The target was a cupin domain-containing protein from Streptomyces spinoverrucosus.

Target sequence: MAPYAELSMSGYHGPNIKNISLRMMVDQLLGAQHHTVFVCEIAPKSGPGRAAKVHYHPFEEIYYFTSGGMRGTLDGKDEVIETGDLVWVGTDGTHGFVNERAEPACWVEVQSPIPPTSDAFFFPDDD

Starting binder sequence: SKLSENKEMMKELAQLASKIIEIARKIVEENQKEKEKKGKKVKAIRIKIIDPEFQGPYDALANLLRKFIRDRRPLRLSELLQ

Structure prediction before any mutation:
């Protein structure tokens, strides 16, 4: 399979989430009423502050990891996430990620319900 | 046609996604019942998946994504709606 780096991917490019790219596969533009489906990649050697800072939002997410792995904090618990793992994030569940490995981590993500288009992401460490 | 083929593939992706969500929610609900009994309900969790009922649909989804990328350049959603 061609690497995800060849996809036309949008990404988060702010101080709180960076080096994470996604390709939307199923969303409201295709007629989805209840959820989105996209492929996601976190760049290698993302280091502190180069990935997703711990955050939460009023919708749930399901990730299934298809390659690589990474470190995450899930509801305050540090985890090592590997290919073949499911990650569930409930409404207002805190989560954050960093990839310190030499290869990217990739997963398929589903969000439910469809996130609002505005800033529904909350970062407890921002003032 | 390739456009008709892409629309069919996207519909299958949506159907698999719906099935994956339903199964994953069931797994999480069962996990939360056990944690609630022990006073350990959580709002986010990592679960190593060994359940064939979940892995089957997810492997099918991954295979479709791999085929879509391999056989065609990725299409934007606006291109699929033409």
């Amino acid at each position: 399979m061609a690497p995800y780096a060849e996809l036309s991917m949008s990404g988060y490019h702010g101080p709180n989430i960076k080096n994470i790219s996604l390709r939307m596969m199923v969303d409201q533009l295709l007629g989805a009423q209840h959820h989105t489906v996209f492929v996601c990649e976190i760049a290698p050697k993302s280091g502190p502050g180069r990935a997703a800072k711990v955050h939460y939002h009023p919708f749930e997410e399901i990730y299934y990891f298809t390659s690589g792995g990474m470190r995450g904090t899930l509801d305050g618990k540090d985890e090592v996430i590997e290919t073949g793992d499911l990650v569930w994030v409930g409404t207002d569940g805190t989560h954050g990620f960093v990839n310190e490995r030499a290869e990217p981590a990739c997963w398929v993500e589903v969000q439910s319900p469809i996130p609002p288009t505005s800033d529904a992401f909350f970062f407890p460490d921002d003032d | 046609s390739k456009l008709s083929e892409n629309k069919e593939m996207m519909k299958e992706l949506a159907q698999l996604a719906s099935k994956i969500i339903e199964i994953a929610r069931k797994i999480v609900e069962e996990n939360q019942k056990e944690k609630e009994k022990k006073g350990k309900k959580v709002k986010a969790i990592r679960i190593k998946i060994i359940d064939p009922e979940f892995q089957g649909p997810y492997d099918a989804l991954a295979n479709l994504l791999r085929k879509f990328i391999r056989d065609r350049r990725p299409l934007r959603l606006s291109e699929l709606l033409q």

All structures and outcomes here were computed, and none was confirmed by experiment.

## Variant 1

With V42I, A44L, F54L and Y58S, the binder was expected to be much weaker than the starting design, which remained the current lead. Binder A44 had rested against target L74, D75 and V89, and binder Y58 against target Y64. No reliable pose emerged, perhaps because leucine crowded the first site or serine underfilled the second.

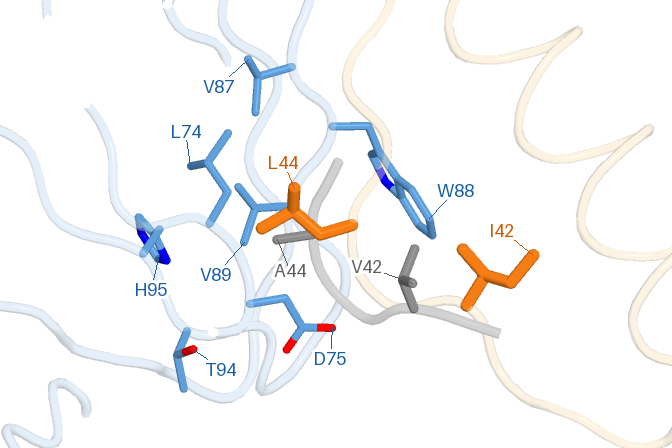
A44L and V42I near target L74, D75, W88 and V89, with old side chains gray, new ones orange and target residues blue. Each close-up shows one of several predicted models, with close polar atoms joined by dashes; the text counts only contacts that most of the models share.

## Variant 2

A24E and K43A made binding far less likely, by the model, and left the complex unresolved. Binder K43 had hydrogen-bonded through the backbone to target D75 and G90. Binder A24 had faced target I62, a nonpolar surface where glutamate's charge was plausibly costly.

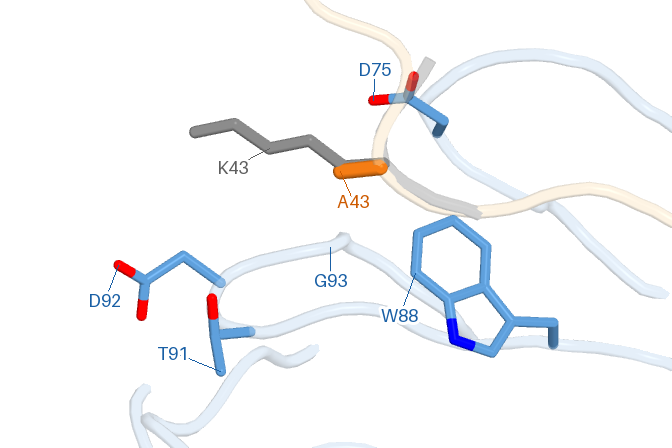
K43A beside target D75, W88 and G93.

## Variant 3

The variant carrying A24L and P74L was expected to be a weaker binder. Originally, binder A24 touched target I62 and binder P74 touched target L7. Both replacements were hydrophobic, so size or backbone shape might explain the lack of a dependable pose.

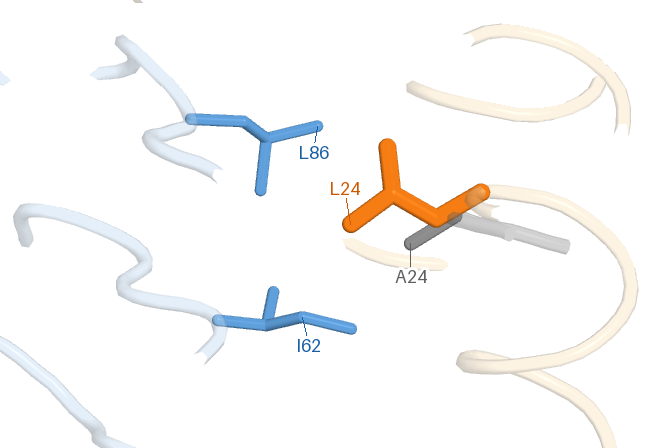
A24L next to target I62 and L86.

## Variant 4

R25M, A44L, I45M and I69V gave a much weaker predicted binder with an uncertain placement. Methionine could not reproduce the salt bridge from binder R25 to target E60. The mutations at 44 and 45 also altered the binder strand that paired with target W88, so the cause could not be isolated.

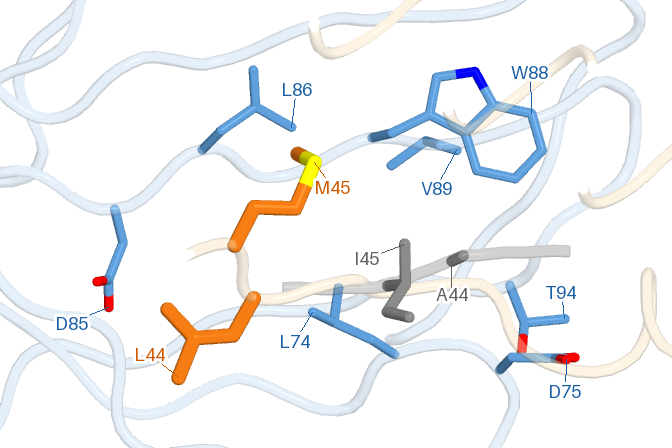
A44L and I45M laid onto the earlier pose, near target L74, W88 and V89.

## Variant 5

After L61Y and L75A, the binder was about as likely to bind, by the model, and neither mutation was kept. Binder L61 and L75 had only grazed target V108 and R23, respectively. Their replacements made no consistent contact, suggesting little had been at stake.

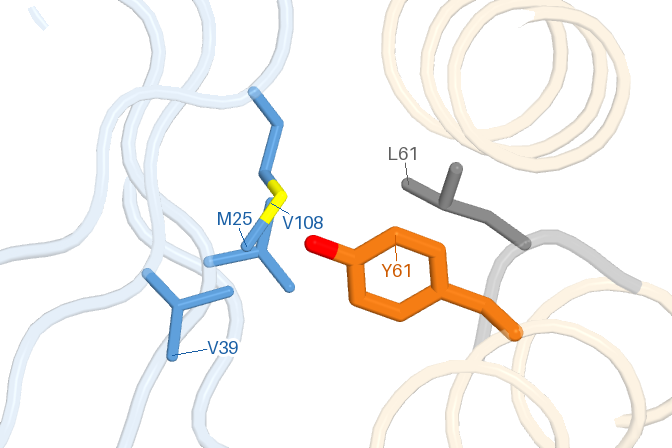
L61Y near target M25, V39 and V108.

## Variant 6

Combining R25H, I45V, R46W and F54L was expected to weaken binding greatly. Binder R46 had formed salt bridges with target E79 and D85 while lying against I81 and V87. Tryptophan offered no charge, and histidine at 25 probably replaced the bridge to target E60 poorly. No credible pose remained.

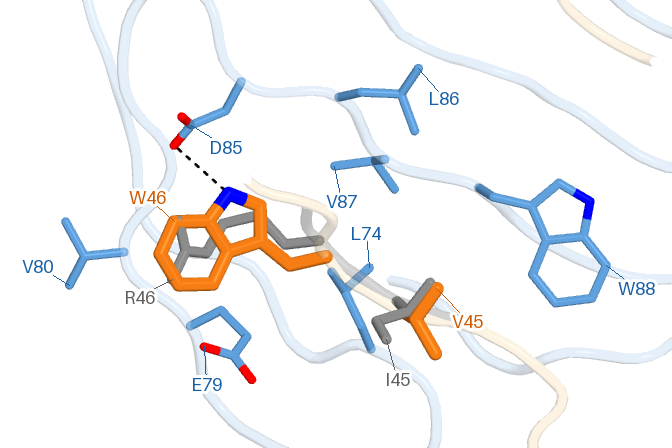
R46W and I45V near target E79, D85 and W88.

## Variant 7

By the model, R46F, L65R, P74A and R76Q left the binder less likely to bind, with no settled pose. Phenylalanine removed the charge facing target E79 and D85. Meanwhile, arginine added one where binder L65 had met nonpolar target M25, V39 and V108. Either mismatch could have contributed.

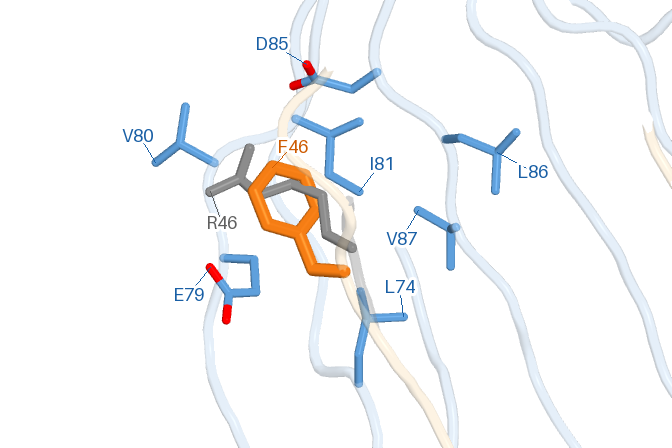
R46F beside target E79, I81 and D85.

## Variant 8

A weaker binder was predicted for V28N, K43R, L61W and I69V. Binder V28 had leaned on target W88, a ring that polar asparagine probably suited less well. K43R preserved the charge near target D75, but without a trustworthy pose its effect was unclear.

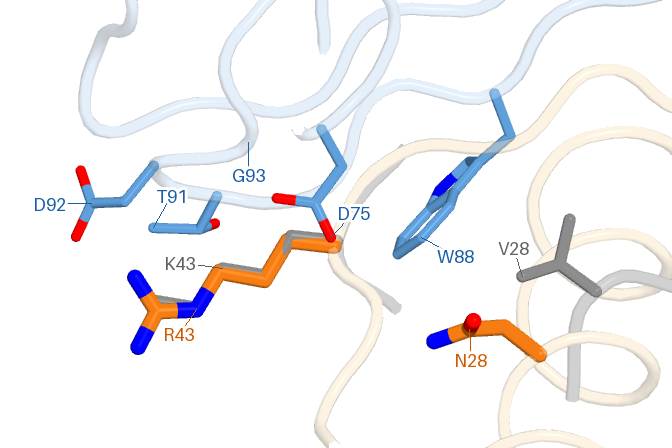
K43R and V28N near target D75, W88 and G93.

## Variant 9

P74Q and L77A left predicted binding essentially unchanged and were not adopted. Binder position 74 lost its contact with target L7, and 77 lost target L29 and L30. The pose shifted and binder R76 met target Y4, suggesting that this end of the interface was adaptable.

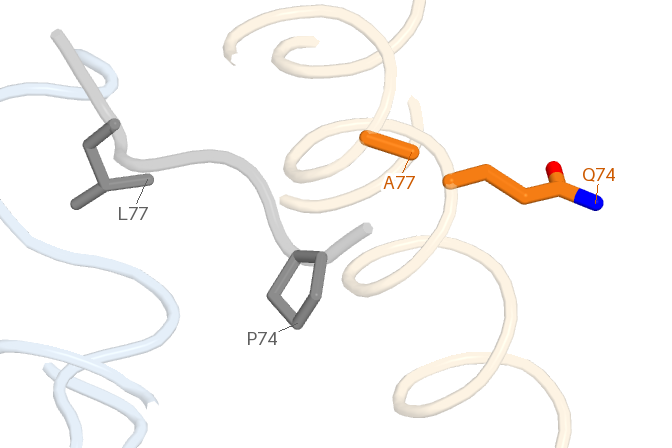
L77A and P74Q, with the old binder laid onto the new pose and no target residue close enough to draw.

## Variant 10

With A24Y and R46K, the model judged binding less likely and could not place the binder reliably. Tyrosine may have been too large beside target I62. Lysine kept the charge at 46 but lacked arginine's broad guanidinium group, which may have helped bridge target E79 and D85.

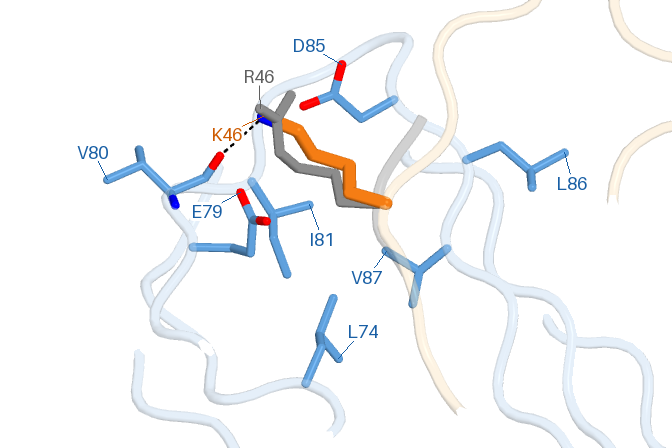
R46K near target E79, D85 and V87.

## Variant 11

R25D, I45G, R46K and I49V were together expected to yield a weaker binder, and no clear pose formed. Aspartate put a negative charge where arginine had paired with target E60. Glycine removed the side chain lying on target W88 and may have loosened the binder strand.

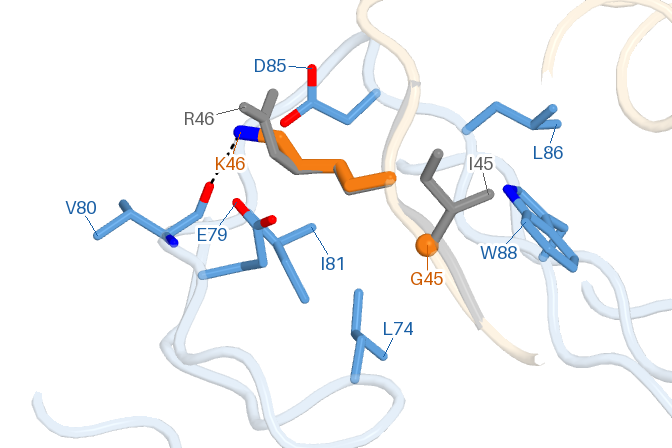
R46K and I45G near target E79, D85 and W88.

## Variant 12

Pairing A24L with R25H lowered the likelihood of binding, by the model, and left the pose in doubt. Leucine added bulk opposite target I62. Histidine, shorter than arginine and mostly neutral, was unlikely to retain both the salt bridge to target E60 and the hydrogen bond to target S112.

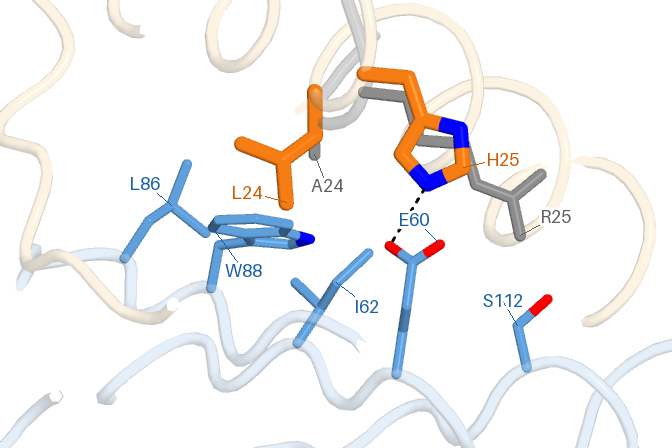
A24L and R25H facing target E60, I62 and S112.

## Variant 13

S18H and I21H produced what was expected to be a stronger binder, which became the current lead. Binder S18 had only brushed target H35, whereas H18 lay against it and hydrogen-bonded to it. Binder position 21 kept target H35, exchanged I62 and V110 for S112, and gained a hydrogen bond to E60. Histidine's ability both to pack and to hydrogen-bond appeared to suit this partly polar patch, though neither mutation was tested alone.

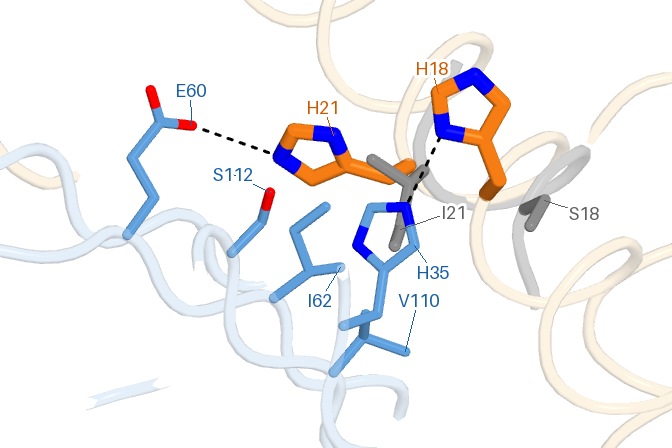
I21H and S18H near target H35, E60 and S112.

## Variant 14

L65I and R72K were expected to bind about as well as the current lead, which was retained. Binder I65 still met target V39 and V108 but no longer M25, and position 72 lost a marginal contact with target R23. Keeping a hydrophobic side chain at 65 apparently sufficed.

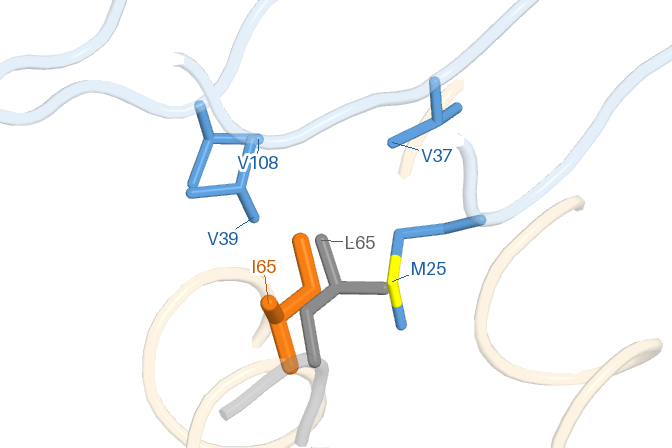
L65I among target M25, V39 and V108.

## Variant 15

For M9L and I47W, the prediction was a far weaker binder without a definite pose. Binder M9 had no regular target contact, while binder I47 had paired backbone to backbone with target L86. Tryptophan's bulk disturbing that pairing was the likelier explanation.

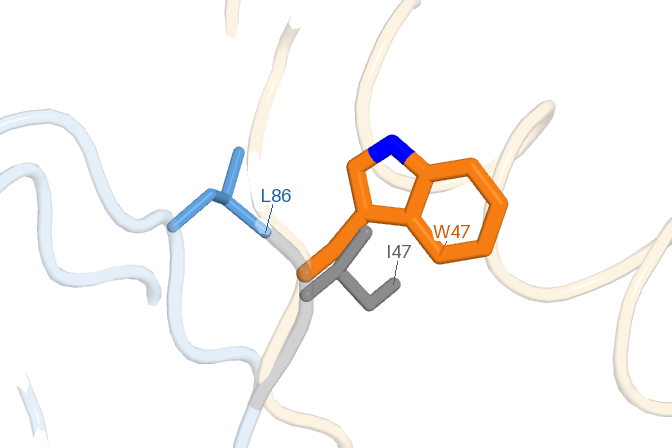
I47W beside target L86.

## Variant 16

The model rated R25Q, R46M, I47S and R72Q much less likely to bind and found no convincing pose. The arginines bridging to target E60, E79 and D85 both became neutral. Serine also favors strands less than isoleucine, which might have weakened the pairing with target L86.

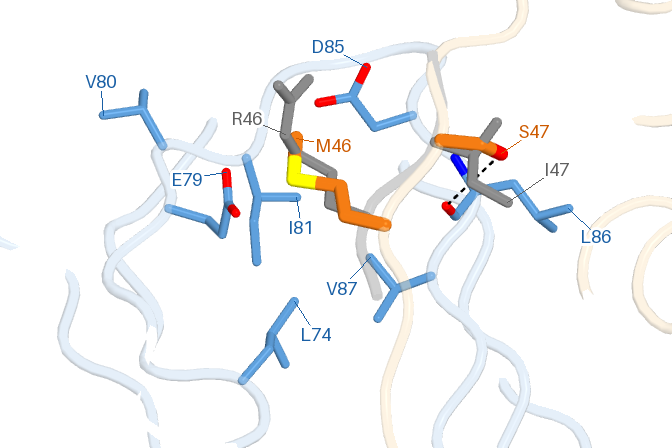
R46M and I47S near target E79, D85 and L86.

## Variant 17

H18S, A44T, I47F and Q55R were expected to make a much weaker binder, with its position unresolved. The mutations replaced binder H18 and Q55, which had hydrogen-bonded to target H35 and Y64. They also enlarged binder residues 44 and 47 along the paired strand, so no single cause stood out.

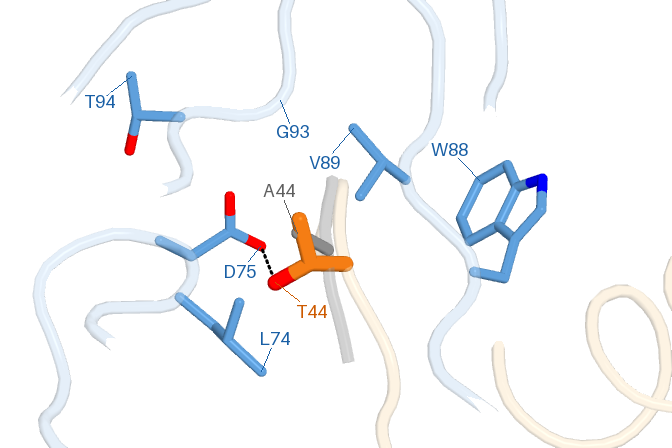
A44T near target L74, D75 and V89.

## Variant 18

With I45L and Y58L, the binder was more likely to bind, by the model, and became the current lead. Binder L45 kept the backbone pairing and side-chain contact with target W88, and binder L58 still met target Y64. Binder A17 regained a contact with target V37. These small differences did not clearly explain the gain.

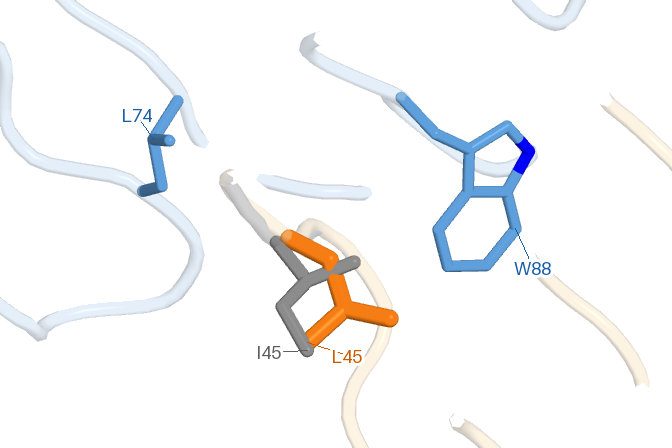
I45L next to target L74 and W88.

## Variant 19

L13I, A24V, A44T and I49V gave a much stronger predicted binder, and all four were kept. Binder position 13 traded target M25 for V37 while retaining V26. Binder V24 added target W88 to I62 and L86, and binder T44 added target G93 to L74, D75 and V89. Binder I49 had lacked lasting contacts in the current lead, but V49 met target Y64 and L86 and formed a backbone hydrogen bond with G84.

Elsewhere, binder A17 moved from target V37 to V110, and binder L58 reached target L86. Binder K43 exchanged its hydrogen bond with target D75 for packing, and binder R46 lost its packing on target D85 but kept the salt bridge. Compact, branched side chains seemingly improved the fit. However, A44T and I49V had each appeared in variants predicted to be weaker, so credit belonged to the combination.

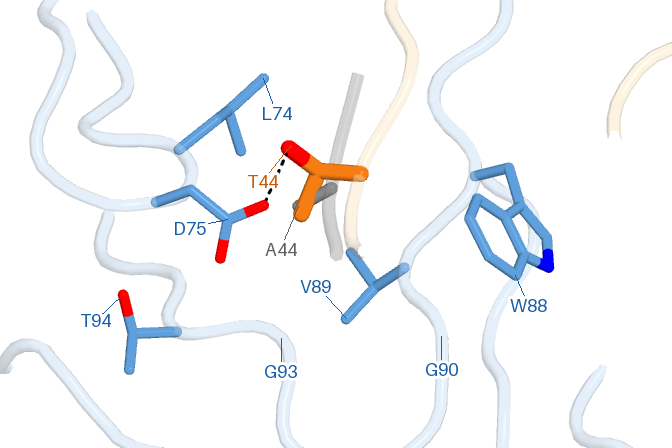
A44T near target L74, D75, V89 and G93.

## What the predictions favored

Variant 19 was the best design, with a confidently modelled interface and far stronger expected binding than the start. It carried L13I, S18H, I21H, A24V, A44T, I45L, I49V and Y58L.

Final binder sequence: SKLSENKEMMKEIAQLAHKIHEIVRKIVEENQKEKEKKGKKVKTLRIKVIDPEFQGPLDALANLLRKFIRDRRPLRLSELLQ

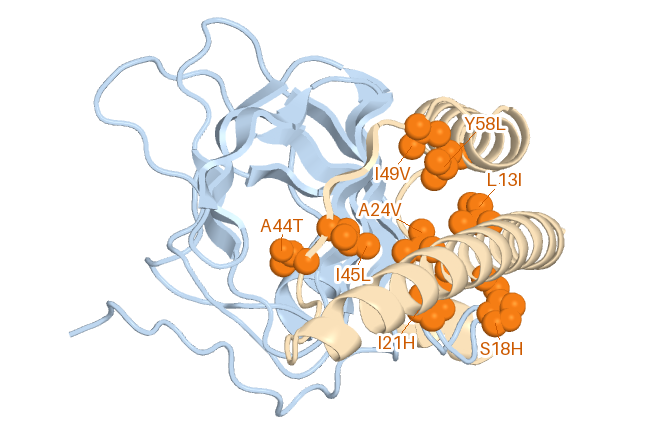
The final complex, with the target pale blue, the binder pale orange and side chains that differ from the start as orange spheres.

The predictions favored binder residues 43 to 49 pairing with the target backbone at G90, W88, L86 and G84. That stretch did best with threonine at 44, leucine at 45, isoleucine at 47, valine at 49, and arginine at 46 bridging target E79 and D85. On the first helix, they favored histidines at 18 and 21 against target H35, isoleucine at 13, and valines at 24 and 28 against target W88. On the second, aliphatic side chains suited position 58 against target Y64 and position 65 against target V39 and V108.

Every variant that replaced binder R25, R46 or I47 was predicted to be weaker, although R25 had no listed contact in the final complex. The same held for large or charged residues at 24, leucine at 44 and arginine at 65. These are best avoided, with the caveat that each was tested alongside other mutations. Binder positions 72, 74, 75 and 77 tolerated some substitutions with little predicted effect.